# An antibody Fv against a Methanobacteriaceae DUF3800 protein

Target, a DUF3800 domain-containing protein (possibly one domain of it): MKYIYLDESGNLGFKEKSGQYFIVAGLCVPEEKILNRCIKNVRKGLSKKYKKNELKFSNSSDITRRRVLECISRKYISISYLALKKEWIHNYLRDKPSVIHSYLIGQLLSNILYNAEVNKSYVIIDKFLNDRKIGGFNRYMYFKSPVKIEITHVASYGNNGIQAADFVAGAIHRKYRDSNSYFYELIENKMDICLNSRLKIFKNKS

Starting antibody Fv: VH: QVQLVQSGAEVAKPGTSVKLSCKASGYTRLFGPIQWVKQRPGQGLEWIGTINPSNDLTGYAQKFQGKATLTADKSSKTVYMHLSSLASEDSAVYYCARPSPQNPDGYAYWGQGTSVTVSS VL: DIVMTQSHLSMSTSLGDPVSITCKASQDVGLVLAWYQQKPGQSPRRLIYSTVIRDIGVPDRFTGSGAGTDFTFTISSVQAEDLAVYYCQQSFQPPYTFGGGTKLEIK

Here is the predicted structure of the unmutated complex.
């Protein structure tokens, strides 16, 4: 599929009572507009004061979550993700959240691209890096990718593909955080590559 | 399972050129980036350059700019390195290498190496 | 170019003892660092990638740590088969430079 929308769910905080999982998800689609109706139609059903707000899984009702995810599940799309159990992250990395985040995006994206059936992909990432680090990340991927890519780092406001990816990441996060697969099962037939964290090293299995 | 098979040993005169090959097998349909590494006798590993056939991107260490030229043939899944203006310091073993498809960091797969000897 | 520095050209150790080999990058390379073992007459073998992850079939006694610019490779209990030259390599940004290597010897 030609377009890949990447977003995350959870945070990389390690303070007491922080969530135990961090999810990176890739929503792969043949064209950008395939996801527009899933976001636009659901937004039309909200009150006027929320009409300009971006849709987020965390701030949506269960009815809204289901409507978005059911719409996505009916499209010709695929979903891949990486789930990080945060307790597996070494203490010396825990004050470097952007390093962890970049690593996870890069690992997931490499796996998606090596299974791609197209000669060129458009990669859209929910922005989490400053401009200097964006340049480094893009160069890393340009030299490593087995297919031609164009990478764009965007804010989620005003991007329907990223908002759809947020719902996908949220559904996956709910499964891992809460052992609640209700939303995950709505999109489970679209799952392609499902990865656990690669940062569990010291204890370790070969 | 990925294998990298390199061309045979070369003996060349100073001032001439050689073309080394590295053929990949066991790939899926995608032909990913290939790296070249030099090792002189009793010396360490020296990164030469990379070729990514998917986007025509090549990169070279500054030391090898103008010395090495990388090309690829996607249909045969073969990468070539042309070494020009050979001198005694070019006598070395040359490896091709690549990462695994699932992880792009470092090189999981190495060719057997090609010995190049520049004799006067 | 990012310079990778291994401070020791060789290290002597006894069988069963731990050993640590350091590697310093001249610029931040995040987690994108690998460790290789090379025995005489052989191609290099990757042991560790992404700073911390062991390749399949690599024994548990081999570990990696670090981030950014400072990296450490540790063998918790050296065995006779571990006698080799060890290299670090960053593959974050071209040129993907190697460290100078550290030869491990038994006393």
């Amino acid at each position: 599929m030609k377009y890949i929308y990447l977003d995350e769910s959870g945070n990389l905080g390690f303070k007491e009572k922080s969530g135990q999982y961090f999810i990176v998800a890739g929503l792969c689609v043949p064209e950008e507009k395939i996801l527009n109706r899933c976001i636009k139609n659901v937004r039309k059903g909200l009150s006027k004061k929320y009409k300009k707000n971006e849709l987020k899984f965390s701030n949506s009702s269960d009815i809204t979550r289901r409507r978005v995810l059911e719409c996505i599940s009916r499209k010709y799309i695929s979903i891949s993700y990486l789930a990080l159990k945060k307790e597996w992250i070494h203490n010396y990395l825990r004050d470097k959240p952007s390093v962890i985040h970049s690593y996870l995006i890069g690992q997931l994206l490499s796996n998606i691209l090596y299974n791609a059936e197209v000669n060129k992909s458009y990669v859209i990432i929910d922005k989490f890096l400053n401009d200097r680090k964006i340049g480094g990340f893009n160069r890393y991927m340009y030299f490593k990718s087995p297919v031609k890519i164009e990478i764009t780092h965007v804010a989620s406001y005003g991007n329907n593909g990223i908002q759809a990816a947020d719902f996908v990441a949220g559904a996956i996060h709910r499964k891992y955080r809460d052992s609640n697969s209700y939303f995950y099962e709505l999109i489970e037939n679209k799952m392609d590559i499902c990865l656990n964290s690669r940062l569990k090293i010291f204890k370790n299995k070969s | 399972q990925v294998q990298l098979v390199q061309s045979g040993a070369e003996v060349a005169k100073p001032g001439t050129s050689v073309k080394l090959s590295c053929k990949a097998s066991g790939y899926t349909r995608l032909f990913g980036p290939i790296q070249w590494v030099k090792q002189r006798p009793g010396q360490g590993l020296e990164w030469i350059g990379t070729i990514n056939p998917s986007n025509d991107l090549t990169g070279y260490a500054q030391k090898f700019q103008g010395k090495a030229t990388l090309t690829a043939d996607k249909s045969s899944k073969t990468v070539y390195m042309h070494l020009s203006s050979l001198a005694s310091e070019d006598s070395a073993v040359y490896y091709c290498a690549r990462p695994s498809p699932q992880n792009p960091d470092g090189y999981a797969y190495w060719g057997q190496g090609t010995s190049v000897t520049v004799s006067s | 170019d990012i310079v990778m520095t291994q401070s020791h050209l060789s290290m002597s150790t006894s069988l069963g003892d731990p050993v640590s080999i350091t590697c310093k990058a001249s610029q931040d390379v995040g987690l994108v660092l690998a460790w290789y073992q090379q025995k005489p007459g052989q191609s290099p073998r990757r042991l560790i990638y992404s700073t911390v992850i062991r390749d399949i079939g690599v024994p548990d006694r081999f570990t990696g740590s670090g981030a950014g610019t400072d990296f450490t490779f540790t063998i918790s209990s050296v065995q006779a088969e571990d006698l080799a030259v060890y290299y670090c390599q960053q593959s974050f940004q071209p040129p993907y430079t190697f460290g100078g290597g550290t030869k491990l010897e038994i006393k």

Residues were numbered sequentially along each chain, not by an antibody scheme. The site spanned helices and loops. The heavy chain lay along target Tyr114–Glu117 and Tyr142–Lys148, while the light chain covered target Tyr92, Leu93, Val99, Tyr103 and Ile201. Both chains reached target Tyr140, Phe143 and Lys144.

All structures here, and every gain, loss or lack of change in affinity, were computational estimates rather than measurements. Each candidate was built on and compared with the parent, the best design up to that point.

## CDR-H2 and target Tyr142–Lys148

Heavy-chain Thr28→Trp + Leu57→Tyr was expected to leave affinity about unchanged. Position 28, in CDR-H1, made no lasting contact as either residue. In CDR-H2, Leu57 had rested against target Tyr142 and Phe143, whereas tyrosine kept only Phe143. The larger rings found no new partners, and the starting design remained the parent.

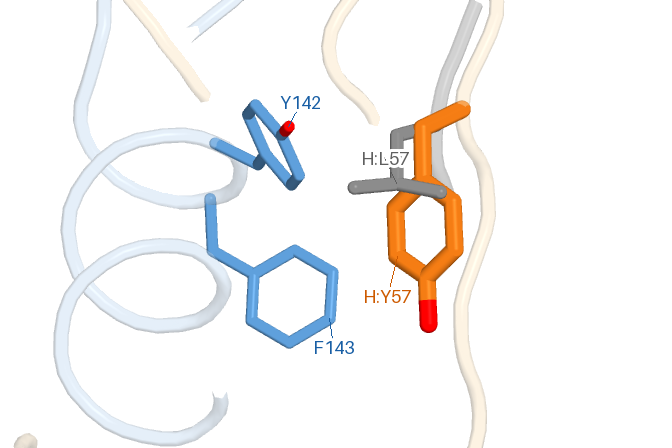
Heavy-chain Leu57→Tyr beside target Tyr142 and Phe143, with the old side chain gray, the new one orange and target residues blue. Only one of the repeated predictions is pictured each time, with dashes for its possible hydrogen bonds; the text follows the consensus of the predictions, so the two can differ.

Heavy-chain Ser54→Ala made little difference to predicted affinity and was not kept. Serine had hydrogen-bonded to the backbone of target Ser145 and packed against Pro146 and Val147. Alanine preserved the packing without the bond, while heavy-chain Asp105 picked up a salt bridge to target Lys144. The serine hydroxyl appeared dispensable.

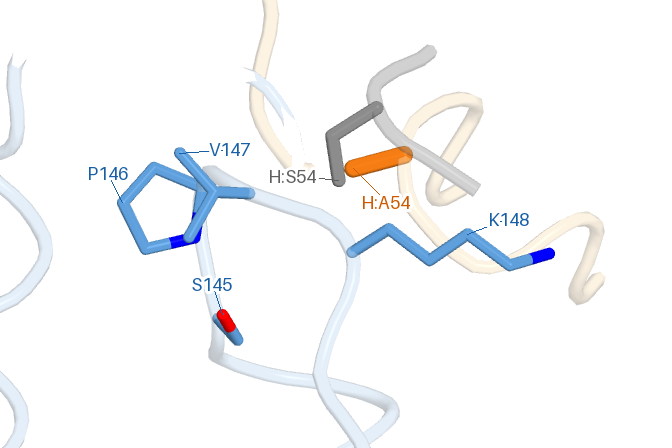
Heavy-chain Ser54→Ala with target Ser145, Pro146, Val147 and Lys148.

For heavy-chain Ser54→Asn, the expected effect on affinity was also neutral, and the parent stood. Asparagine gave up serine's contacts for a hydrogen bond to the backbone of target Pro146, and the same Asp105 salt bridge appeared. Position 54 seemed to accept small side chains that offered either packing or a backbone bond.

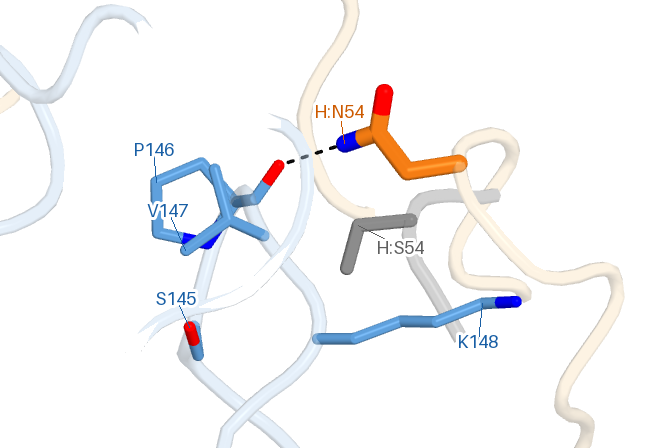
Heavy-chain Ser54→Asn with target Ser145, Pro146, Val147 and Lys148.

## The first and third CDRs around target Tyr114 and Lys144

Heavy-chain Arg29→His + light-chain Ser50→Val + Ser91→Ile was expected to reduce affinity and was dropped. In CDR-H1, Arg29 had bonded to the backbone of target Ala116 and lain against Glu117; the shorter histidine held neither. Position 50, in CDR-L2, stayed against target Tyr103. In CDR-L3, Ser91 had hydrogen-bonded to target Lys144, but isoleucine, with no polar side-chain group, only grazed Lys144 and Tyr140. The lost polar contacts at either position could have explained the decline.

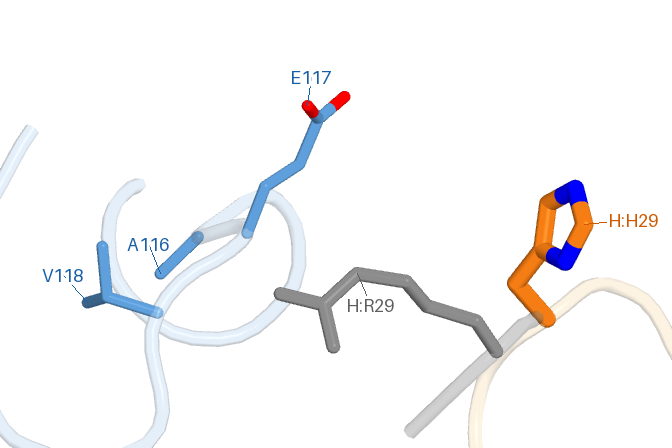
Heavy-chain Arg29→His with target Ala116, Glu117 and Val118.

Heavy-chain Gly32→Tyr + Pro99→Glu was expected to enhance affinity, and this candidate became the parent. Gly32, in CDR-H1, had scarcely reached target Tyr114 and Pro146. Tyrosine packed against both and hydrogen-bonded to the Tyr114 backbone. In CDR-H3, Pro99 had made no steady contact, whereas glutamate lay against target Lys144 and formed a salt bridge with it. Filling a gap and pairing a charge were both plausible benefits, though their shares could not be separated.

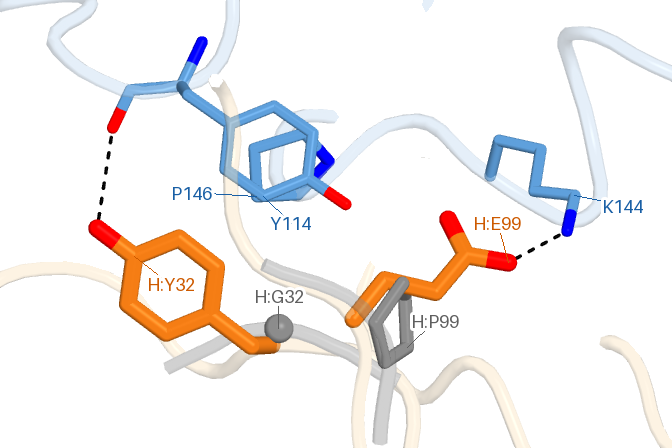
Heavy-chain Gly32→Tyr + Pro99→Glu with target Tyr114, Lys144 and Pro146.

Predicted affinity fell with heavy-chain Arg29→Asn + light-chain Gly30→Leu + Leu31→Ser, so none was carried forward. Asparagine, like histidine, lost the arginine's hold on target Ala116 and Glu117. In CDR-L1, Leu30 gained packing against target Val99, where glycine had merely brushed Tyr92. However, Leu31 had nestled against target His90, Leu93 and Ile201 in this parent, and serine made only glancing contacts. Shortening heavy-chain 29 and light-chain 31 probably cost more than the new leucine supplied.

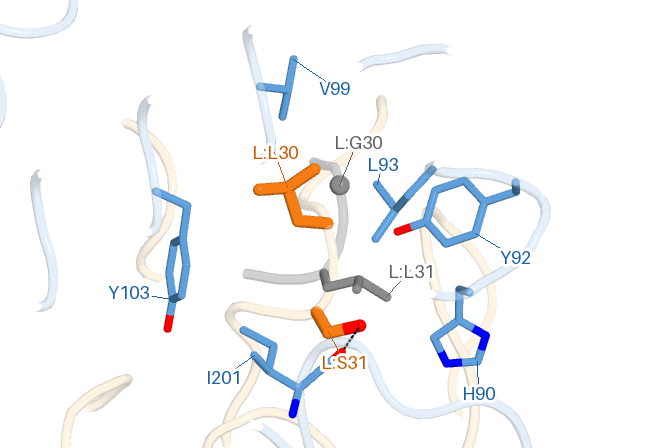
Light-chain Gly30→Leu + Leu31→Ser with target His90, Tyr92, Leu93, Val99, Tyr103 and Ile201.

Heavy-chain Pro101→Arg + light-chain Tyr96→Arg was expected to reduce affinity sharply and was discarded. Pro101, in CDR-H3, had packed against target Tyr114, and Tyr96, in CDR-L3, had sat at the margin of target Lys144. The mutant could not be placed reliably on the target, leaving no new contacts to interpret. A positive charge near Lys144 and the loss of a loop-stiffening proline were both possible causes.

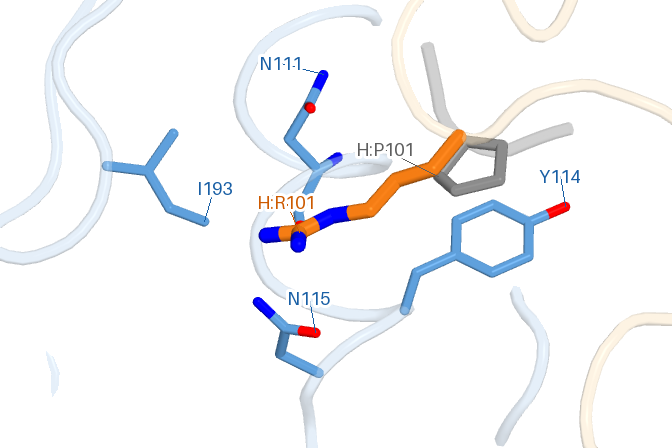
Heavy-chain Pro101→Arg with target Asn111, Tyr114, Asn115 and Ile193.

Heavy-chain Leu30→Tyr + Tyr32→Leu + Asn55→Gln came out level with the parent in expected affinity and did not replace it. Leu32 still packed against target Tyr114 and Pro146 but could not make tyrosine's bond to the Tyr114 backbone. Tyr30 supplied such a bond, added one to target Ala116, and kept leucine's packing on Pro146 and Val147, so the CDR-H1 mutations may have offset each other. Gln55 retained the bond to the target Ile149 backbone and gained packing against Lys148, but lost asparagine's backbone bonds to Tyr142, Ser145 and Val147.

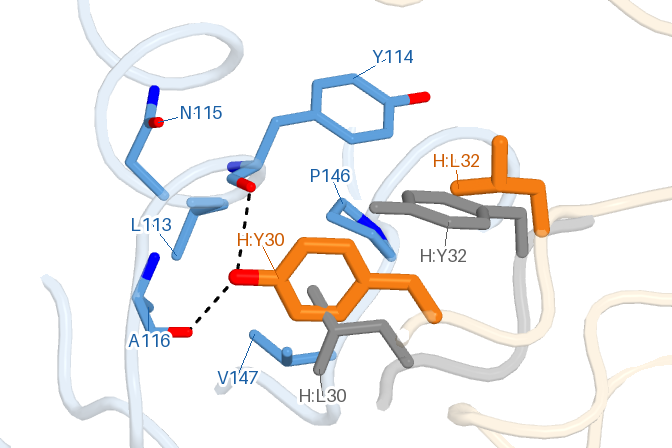
Heavy-chain Leu30→Tyr + Tyr32→Leu with target Leu113, Tyr114, Asn115, Ala116, Pro146 and Val147.

## The light chain from target His90 to Lys144

Light-chain Gly30→Glu was expected to enhance affinity and gave the next parent. Where glycine had hardly met target Tyr92, glutamate packed against it and hydrogen-bonded to Tyr103. As the only mutation, it could be credited with the gain. A side chain with both reach and a hydrogen-bond acceptor apparently suited this tyrosine-lined patch, although some CDR-H2 contacts also rearranged.

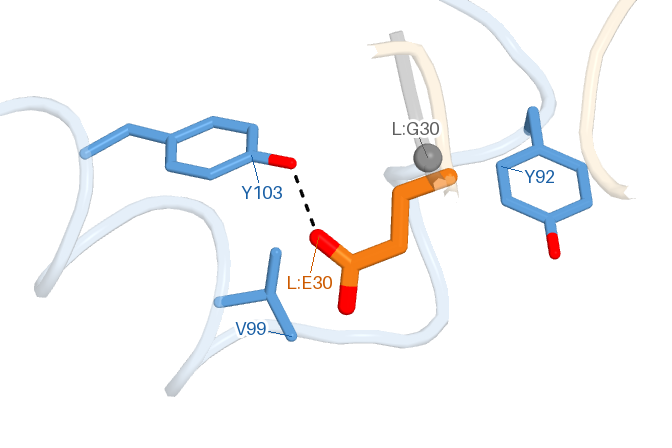
Light-chain Gly30→Glu with target Tyr92, Val99 and Tyr103.

With light-chain Val52→Phe + Ser91→Asp + Pro94→Val, predicted affinity rose again, and all three mutations passed into the parent. In CDR-L2, Val52 had only skimmed target Lys200, while the larger phenylalanine packed against His90 and Leu93. Ser91 and Pro94 had by then lost their steady contacts. Asp91 formed a salt bridge with target Lys144, offering the charge that isoleucine had lacked, and Val94 packed against target Phe143.

The Fv also shifted on the target. Light-chain Leu31 and Ser50 settled against target Tyr103, and light-chain Glu30 left target Tyr92. The gain therefore belonged to the combination.

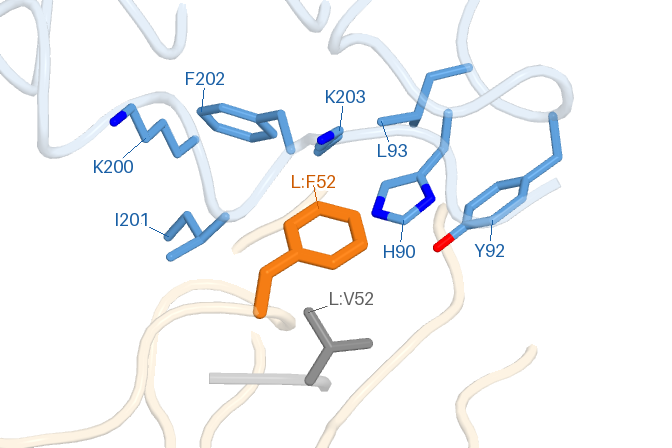
Light-chain Val52→Phe with target His90, Tyr92, Leu93, Lys200, Ile201, Phe202 and Lys203.

## CDR-H3 and neighboring loops

Heavy-chain Ser100→Phe + Gln102→Thr + Asp105→Pro was expected to have little effect on affinity and was not adopted. In CDR-H3, Ser100 and Gln102 had only brushed target Tyr114. Phe100 found no stable partner, while Thr102 packed against target Ser110. Pro105 gave up aspartate's salt bridge to target Arg198. New contacts elsewhere, including a hydrogen bond from light-chain Ser50 to target Gln107, may have compensated.

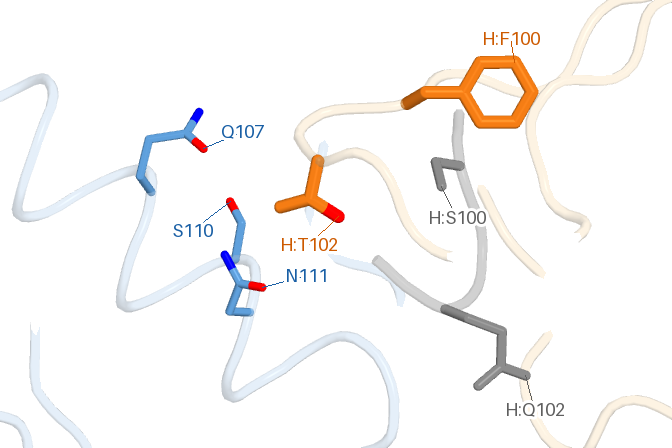
Heavy-chain Ser100→Phe + Gln102→Thr with target Gln107, Ser110 and Asn111, the old binder overlaid on the new pose.

Heavy-chain Gln102→Tyr left predicted affinity essentially where it was, and the parent was retained. The ring turned a marginal contact with target Tyr114 into steady packing. The contacts did not explain why this brought no benefit.

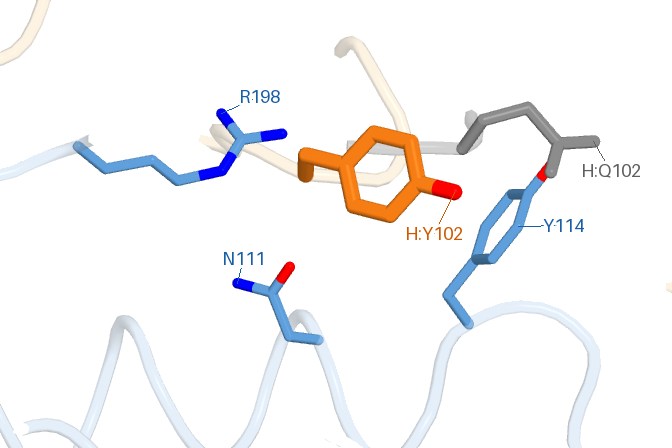
Heavy-chain Gln102→Tyr with target Asn111, Tyr114 and Arg198, the old binder overlaid on the new pose.

No clear change in affinity was expected from heavy-chain Phe31→Val + light-chain Val32→Tyr, which was set aside. In CDR-H1, Val31 packed against target Pro146, which phenylalanine had only grazed. In CDR-L1, Tyr32 kept valine's contact with target Tyr140 and added Tyr103. Meanwhile heavy-chain Arg29 lost its contacts with target Glu117 and Val118, and heavy-chain Leu30 left target Pro146, so gains and losses may have cancelled.

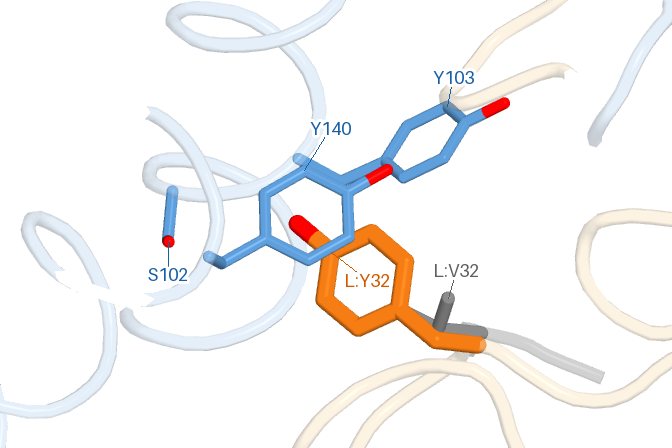
Light-chain Val32→Tyr with target Ser102, Tyr103 and Tyr140.

Light-chain Phe92→His + Tyr96→Pro was expected to reduce affinity and was rejected. These CDR-L3 aromatics had made only slight contacts, Phe92 with target Tyr140 and Tyr96 with target Phe143 and Lys144. Neither replacement made a steady contact. The Fv shifted, heavy-chain Tyr32 lost its bond to target Tyr114, and light-chain Leu31 left target Tyr103. The original rings may have supported the loop's shape or the pairing of the chains.

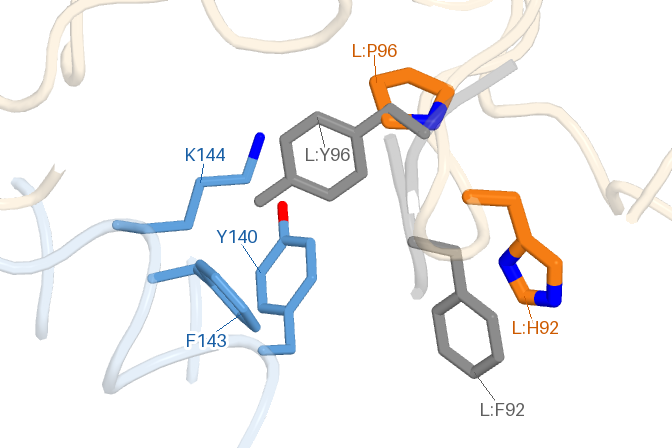
Light-chain Phe92→His + Tyr96→Pro with target Tyr140, Phe143 and Lys144.

## The resulting interface

The best design carried heavy-chain Gly32→Tyr + Pro99→Glu and light-chain Gly30→Glu + Val52→Phe + Ser91→Asp + Pro94→Val. Its interface was modelled with confidence, and it was expected to enhance affinity greatly over the start.

Final Fv: VH: QVQLVQSGAEVAKPGTSVKLSCKASGYTRLFYPIQWVKQRPGQGLEWIGTINPSNDLTGYAQKFQGKATLTADKSSKTVYMHLSSLASEDSAVYYCARESPQNPDGYAYWGQGTSVTVSS VL: DIVMTQSHLSMSTSLGDPVSITCKASQDVELVLAWYQQKPGQSPRRLIYSTFIRDIGVPDRFTGSGAGTDFTFTISSVQAEDLAVYYCQQDFQVPYTFGGGTKLEIK

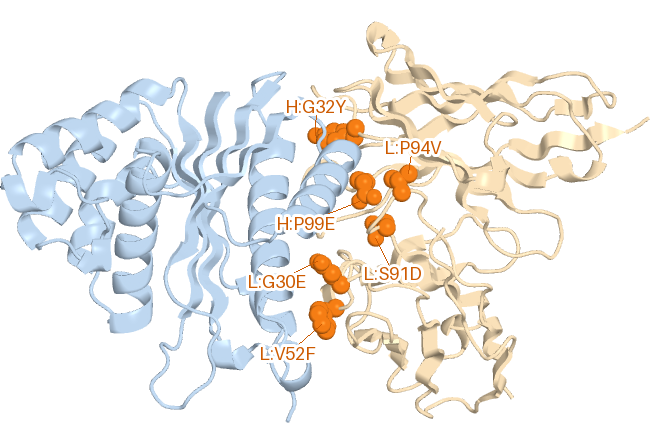
The whole final complex, with the target pale blue, the binder pale orange and side chains that differ from the start as orange spheres.

The predictions favored acidic partners for target Lys144, supplied by heavy-chain Glu99 and light-chain Asp91, with hydrophobic residues against neighboring Phe143 at heavy-chain 57 and light-chain 94. Near target Tyr114 and Pro146, they favored bulk at heavy-chain 32 and a CDR-H1 tyrosine able to bond to the target backbone. The long heavy-chain Arg29, reaching target Ala116–Asn119, appeared worth keeping.

On the patch formed by target His90, Leu93, Val99 and Tyr103, the favored light-chain residues were Leu31, an aromatic at 52 and glutamate at 30. That glutamate ended up against Val99, without its earlier hydrogen bond to Tyr103.

Heavy-chain 54 and 102 tolerated substitution without predicted gain, and added bulk at heavy-chain 28 or 100 found nothing to hold. The predictions disfavored combinations that shortened heavy-chain Arg29 or light-chain Leu31, put isoleucine at light-chain 91, or replaced light-chain Tyr96. They weighed most heavily against the paired arginines at heavy-chain 101 and light-chain 96.